Engineer: The target is an endonuclease from Candidatus Uhrbacteria: MITVYALLSEFDGTLYIGMCKDLDRRLSEHNSGRNRSTKHKRPFRVILTETHPDFIVGRIREKWLKSGEGRRYIKQHAGIV

The starting antibody Fv, with heavy (HC) and light (LC) chains each numbered sequentially, is: VH: EVQLVESGAEVVKPGASVKMSCKASGYTFTDYFMHWIKQTPGQGLEWIGAILPAFDVKSYTQKFKVKATLTSDKSSSTAYMQLSSLTSEDSAVYFCARFRSLSRPRFAYWGQGTSVTVSS VL: DIVMTQSPASLTVSLGQRATISCRASKSLLIPPKNYLHWYQQRPGQPPKLLIYLASKLESGVPARFNGSGSGTDFTLNIHPVEEEDAATYYCQHSYELPLTFGSGTKLEIK

Backbone model:
Amino acid sequence: MITVYALLSEFDGTLYIGMCKDLDRRLSEHNSGRNRSTKHKRPFRVILTETHPDFIVGRIREKWLKSGEGRRYIKQHAGIV
Amino acid sequence: EVQLVESGAEVVKPGASVKMSCKASGYTFTDYFMHWIKQTPGQGLEWIGAILPAFDVKSYTQKFKVKATLTSDKSSSTAYMQLSSLTSEDSAVYFCARFRSLSRPRFAYWGQGTSVTVSS
Amino acid sequence: DIVMTQSPASLTVSLGQRATISCRASKSLLIPPKNYLHWYQQRPGQPPKLLIYLASKLESGVPARFNGSGSGTDFTLNIHPVEEEDAATYYCQHSYELPLTFGSGTKLEIK
Repeated sequence: MITVYALLSEFDGTLYIGMCKDLDRRLSEHNSGRNRSTKHKRPFRVILTETHPDFIVGRIREKWLKSGEGRRYIKQHAGIV
Repeated sequence: EVQLVESGAEVVKPGASVKMSCKASGYTFTDYFMHWIKQTPGQGLEWIGAILPAFDVKSYTQKFKVKATLTSDKSSSTAYMQLSSLTSEDSAVYFCARFRSLSRPRFAYWGQGTSVTVSS
Repeated sequence: DIVMTQSPASLTVSLGQRATISCRASKSLLIPPKNYLHWYQQRPGQPPKLLIYLASKLESGVPARFNGSGSGTDFTLNIHPVEEEDAATYYCQHSYELPLTFGSGTKLEIK
């Protein structure tokens, strides 16, 4: 099982979209500054999670969420963790 | 052109509450944090906190977590700040402000300021 | 919280001379290659106005006589030549992390 997720930067309001097997650990990595691409946008909160059966399905969904349509979907359906 | 227009000056009694507004235009209101900044002669500029209307996400400086409450009305593109249990230390000018863009975290846009005077 | 220390608190400079304002942060503001330090000008009765961003970059519409420099924890704003309209209070501010904090301000007077 793969988790596809969206993080909201509490610093500037940008979205970070990714996928992982362990979301709690991945969120901790982002918020501790260990990810260079997100260090300057900390802290993050989870605003969307989706469970998918495998990496292939998860990757397709992740790519769509990064698109303009996907970002609009996140704004409409994200209410919370 | 981004514009932030704040509500008018307030004179209030100690212990009361006041709610001020910041009406935004010229951009997608829900996509950007609205920031609030306090200005006093003795303490200069202090960042109070910010609200992101799209997700109703708020953050505050610890000093202001109890004093200030940030809200927004998406339909009117208006952000609000309520200050509670007012004392003379709350007498200040309060600015709303926005970053230049999502990736450019510096205050390029400012309201004209709301003066609050707490008078007994 | 990152403490921003400005000096001097005020200065008086002759028209056409150089004004130098220092800002020191209690923690490095550098996430390479960027320094998340900004300078604002505030004239009486007006909101602050962005002058310099990322330590040294001039905001659009700001005269070239404003110059920002420094890195890490130590930053400088220079105004040369000083003009009458430069009489204002100047603030440094960091956007490195929350909470955002400002320097205490430097009041510039022209004689």

Analyst: All structures here are computed models, and the binding outcomes are predictions drawn from them, not measurements.

Engineer: Does HC Val57→Gln lose or gain affinity relative to the start?

Analyst: It loses a great deal of predicted affinity. In CDR-H2, Val57 rests against target Leu8 and Arg45, whereas the mutant has no reliable pose. A longer, polar side chain probably suits this patch poorly.

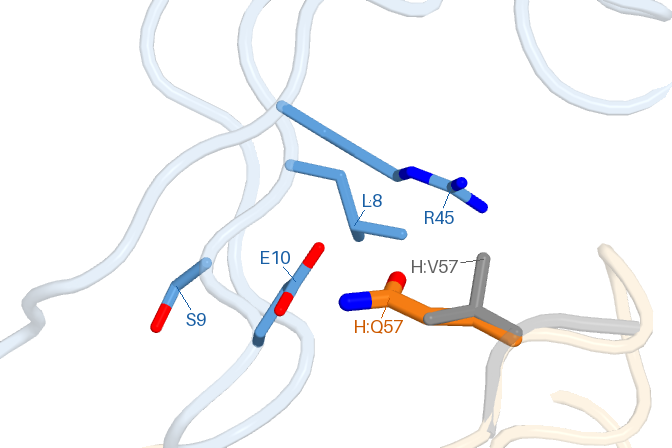
HC Val57→Gln overlaid on the earlier pose, with the old side chain gray, the new one orange, and target Leu8, Glu10 and Arg45 blue. Only one of the repeated predictions is pictured each time, with dashes for its possible hydrogen bonds; the text counts only contacts that most of the models share.

Engineer: Is HC Ser59→Asn with HC Phe99→Asp an improvement or a regression?

Analyst: A predicted regression. Ser59 in CDR-H2 grazes target Glu10, and Phe99 in CDR-H3 grazes target Phe11. The mutant cannot be placed confidently, and neither edit can be blamed alone.

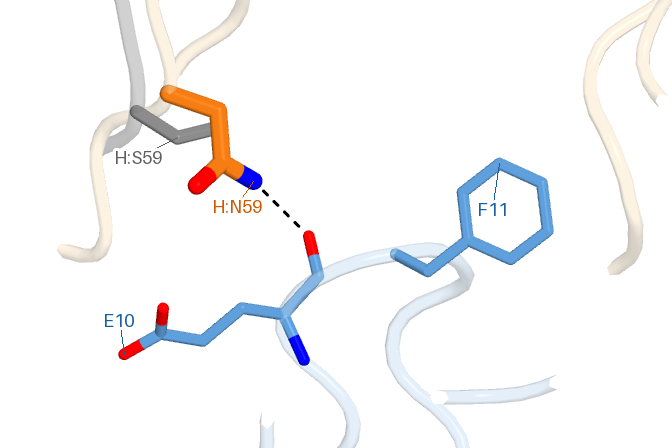
HC Ser59→Asn beside target Glu10 and Phe11.

Engineer: Is the target bound less tightly after HC Phe33→Ile with HC Ser59→Asp?

Analyst: Yes, far less tightly in the prediction. Phe33 in CDR-H1 covers the target stretch from Glu10 to Gly13, and the mutant finds no convincing pose. Isoleucine may fit badly, or aspartate may repel target Glu10.

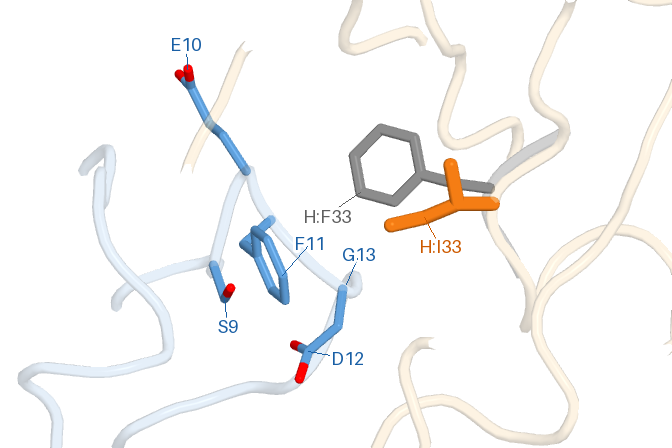
HC Phe33→Ile overlaid on the earlier pose, beside target Ser9 through Gly13.

Engineer: Does HC Phe33→Leu make a better binder?

Analyst: Yes, it is predicted to, and this becomes the working design. Leucine touches only Asp12 and Gly13 of that target stretch. However, HC Leu52 now reaches target Gly13, HC Val57 reaches target Ile80, and the HC Lys58 backbone hydrogen-bonds to target Arg45. The smaller side chain may let CDR-H2 settle closer.

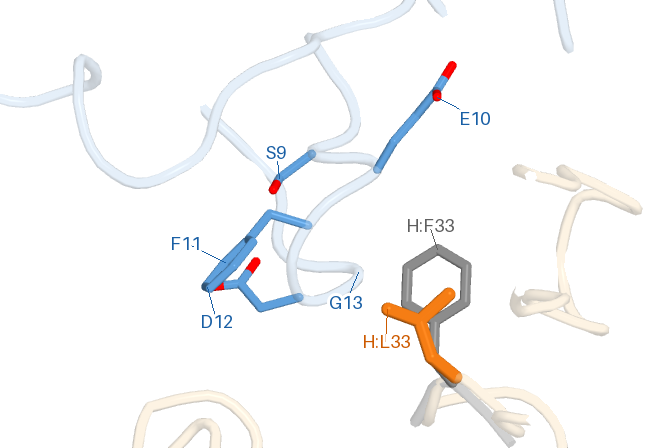
HC Phe33→Leu beside target Ser9 through Gly13.

Engineer: Does HC Ala54→Leu with HC Pro105→Arg impair binding?

Analyst: No, predicted binding improves, and both edits carry forward. In CDR-H2, Ala54 has no steady partner, while leucine lies against target Lys75. In CDR-H3, Arg105 keeps proline's contact with target Phe11 and adds a hydrogen bond to the target His40 backbone. LC Tyr96 and LC Leu100 also gain contacts, though others lapse. Either edit, or both, could be responsible.

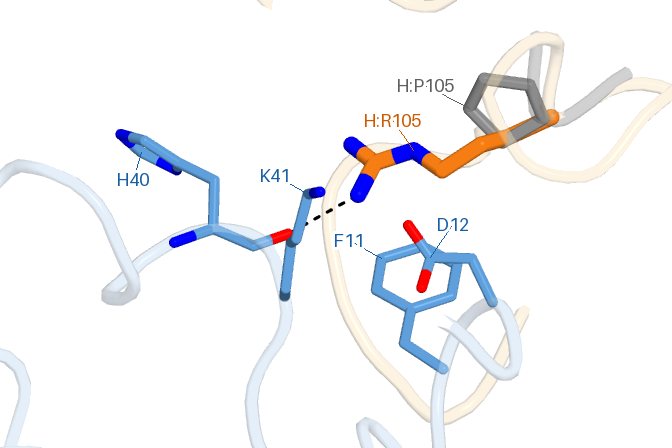
HC Pro105→Arg beside target Phe11, Asp12, His40 and Lys41.

Engineer: Does the reversal HC Leu33→Phe tend to improve or spoil binding?

Analyst: It tends to spoil predicted binding, so leucine stays. Here leucine touches only target Asp12, while the ring again spans target Glu10 to Gly13. Broader contact need not mean a better fit.

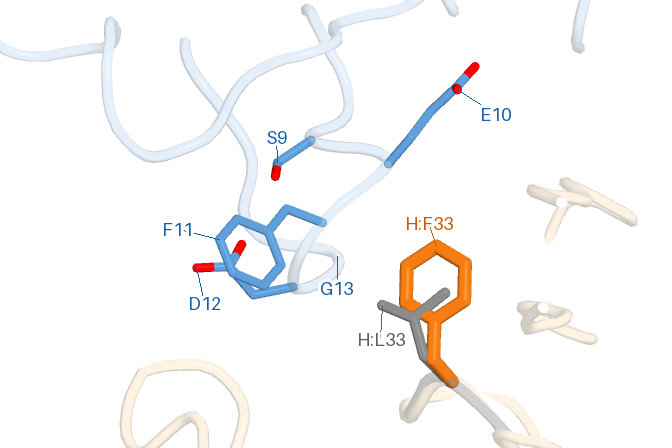
HC Leu33→Phe beside target Ser9 through Gly13.

Engineer: Does HC Leu102→Lys lose or gain affinity?

Analyst: It gains predicted affinity and joins the working design. Leu102 in CDR-H3 only brushes target Asp12 and Thr14. Lysine lies along target Gly13 and Thr14 and hydrogen-bonds to that glycine's backbone. A flexible chain tipped with a donor seems to suit this spot.

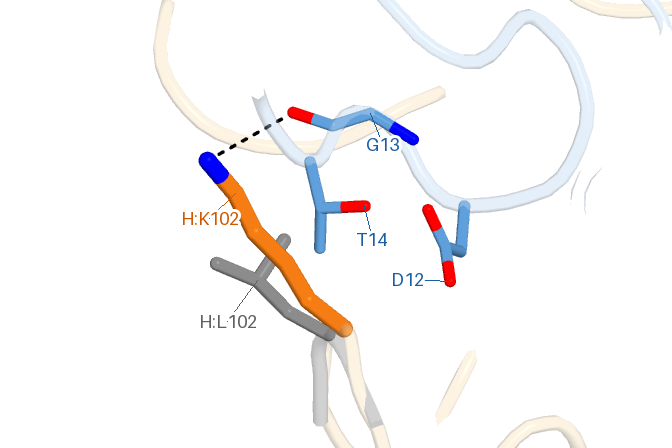
HC Leu102→Lys beside target Asp12, Gly13 and Thr14.

Engineer: Is HC Ser59→Thr with LC Leu98→Phe an improvement or a regression?

Analyst: A large predicted regression. Serine's contact with target Glu10 fades with threonine, while LC position 98 in CDR-L3 meets target Phe11 either way. HC Lys102 loses its hold on target Gly13, and LC Tyr96 leaves target His40. Added bulk from either edit may shift the interface.

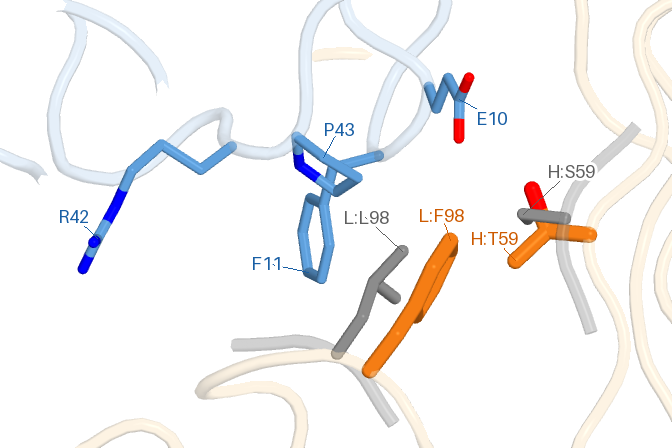
LC Leu98→Phe and HC Ser59→Thr beside target Glu10, Phe11, Arg42 and Pro43.

Engineer: Is the target bound less tightly after HC Arg105→Glu?

Analyst: Yes, modelled binding is much weaker. Glutamate still touches target Phe11, but loses the hydrogen bond to target His40 and puts a negative charge near target Asp12. Repulsion and the missing bond probably both matter.

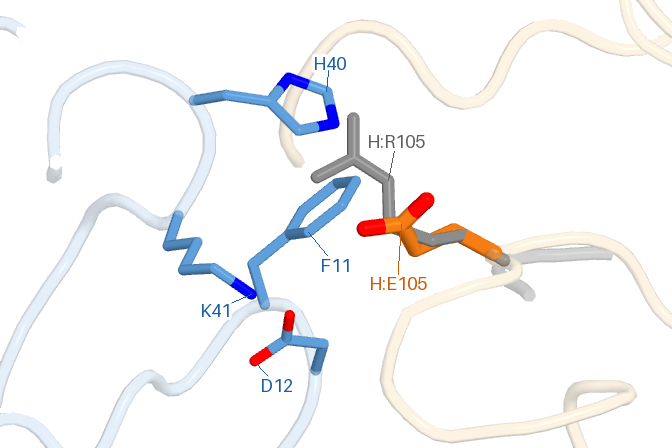
HC Arg105→Glu beside target Phe11, Asp12, His40 and Lys41.

Engineer: Does LC Ile31→Tyr make a better binder?

Analyst: No, a worse one by prediction. This CDR-L1 position contacts target His40 with either side chain, but HC Lys102 loses its packing and hydrogen bond at target Gly13. The local contacts do not explain that indirect loss.

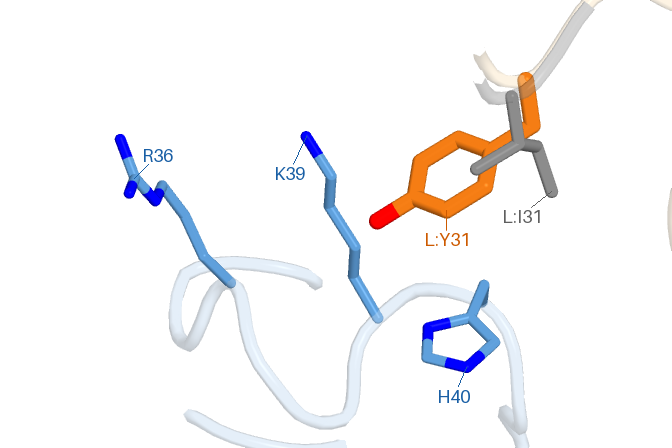
LC Ile31→Tyr beside target Arg36, Lys39 and His40.

Engineer: Does HC Leu52→Phe impair binding?

Analyst: No, it improves computed binding and is kept. The CDR-H2 ring preserves leucine's contact with target Leu8 and extends to target Gly13, plausibly filling space that leucine leaves open.

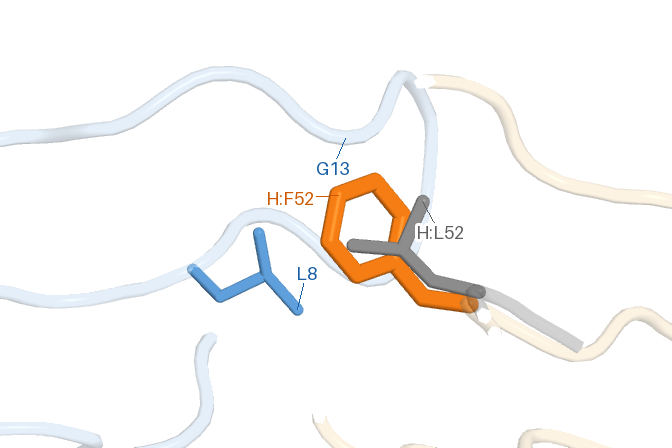
HC Leu52→Phe beside target Leu8 and Gly13.

Engineer: Does HC Lys102→Leu now tend to improve or spoil binding?

Analyst: It is expected to spoil it badly. Leucine cannot make lysine's hydrogen bond and merely skims target Asp12 and Gly13. HC Leu33 also loses target Phe11 and Gly13, suggesting that lysine helps seat neighbouring residues.

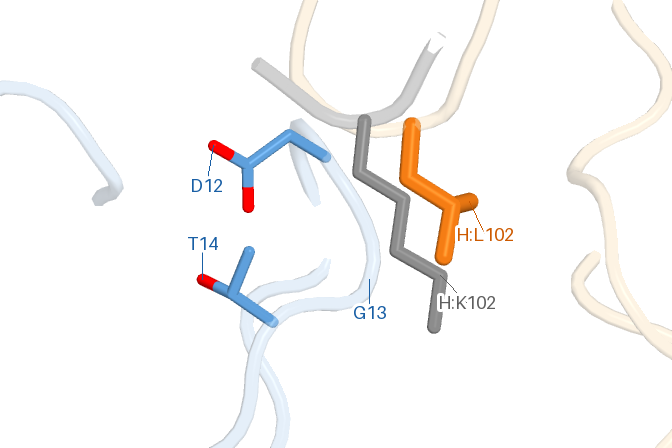
HC Lys102→Leu beside target Asp12, Gly13 and Thr14.

Engineer: Does the mutant with HC Asp31→Phe and HC Leu33→Glu lose or gain affinity?

Analyst: Predicted affinity falls sharply. In the working design, Asp31 in CDR-H1 forms a salt bridge with target Lys75, and HC Leu33 sits against target Phe11, Asp12 and Gly13. The mutant has no dependable pose. Removing the bridge or bringing an acid toward target Asp12 could each contribute.

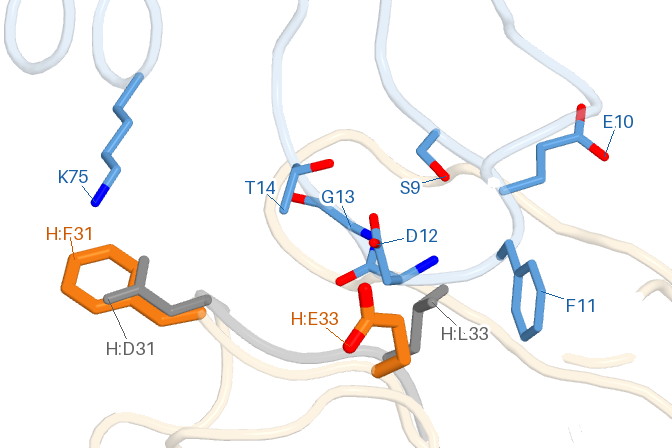
HC Leu33→Glu and HC Asp31→Phe overlaid on the earlier pose, beside target Ser9 through Thr14 and Lys75.

Engineer: Is HC Lys102→Glu an improvement or a regression?

Analyst: A regression in the model. Lysine's contacts with target Gly13 and Thr14 vanish, and glutamate finds no stable partner, perhaps because it cannot donate the hydrogen bond. A new bond from HC Arg104 to the target Asp12 backbone apparently fails to compensate.

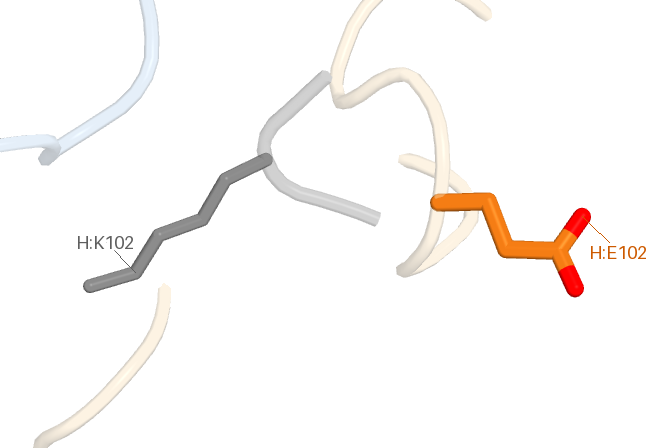
HC Lys102→Glu with the earlier binder overlaid on the new pose, and no target residue near enough to draw.

Engineer: Is the target bound less tightly after HC Lys102→Arg?

Analyst: Yes, less tightly by prediction. Arginine keeps the hydrogen bond to target Gly13, but trades target Thr14 for Asp12 and approaches the positive target Lys75. HC Leu33 also loses target Gly13. Repulsion or the broader tip may be the cost, so the bond alone seems insufficient.

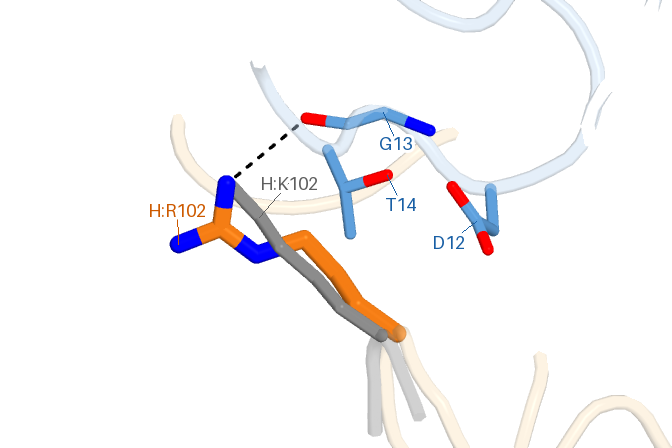
HC Lys102→Arg beside target Asp12, Gly13 and Thr14.

Engineer: Which design is best overall?

Analyst: The one carrying HC Phe33→Leu, Leu52→Phe, Ala54→Leu, Leu102→Lys and Pro105→Arg, with LC unchanged. It is predicted to bind far better than the start, with a confidently modelled interface: VH: EVQLVESGAEVVKPGASVKMSCKASGYTFTDYLMHWIKQTPGQGLEWIGAIFPLFDVKSYTQKFKVKATLTSDKSSSTAYMQLSSLTSEDSAVYFCARFRSKSRRRFAYWGQGTSVTVSS VL: DIVMTQSPASLTVSLGQRATISCRASKSLLIPPKNYLHWYQQRPGQPPKLLIYLASKLESGVPARFNGSGSGTDFTLNIHPVEEEDAATYYCQHSYELPLTFGSGTKLEIK

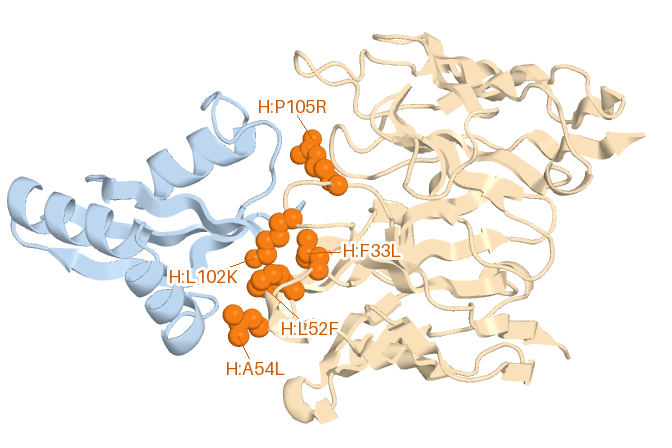
The final complex, with the target pale blue, the binder pale orange, and side chains that differ from the start as orange spheres.

Engineer: What does this target want from a binder?

Analyst: The predictions favor a hydrophobic CDR-H2, with HC Phe52, Phe55 and Val57 around target Leu8, and leucine rather than phenylalanine at HC 33. At HC 102 they favor lysine, bonded to the target Gly13 backbone, over leucine, glutamate or arginine. HC Leu54 and Arg105 are favored as a pair.

Target Lys75 pairs with the acidic HC Asp31. Target Phe11 is surrounded by HC Phe99 and Arg105 and LC Leu98 and Leu100, while LC Ile31 and Tyr96 meet target His40, though most of these positions are not varied alone.

The predictions argue against glutamine at HC 57, glutamate at HC 105 and tyrosine at LC 31. From paired edits only, they also caution against acids at HC 33, 59 and 99, which face the acidic target loop from Glu10 to Asp12, and against phenylalanine at HC 31 or LC 98.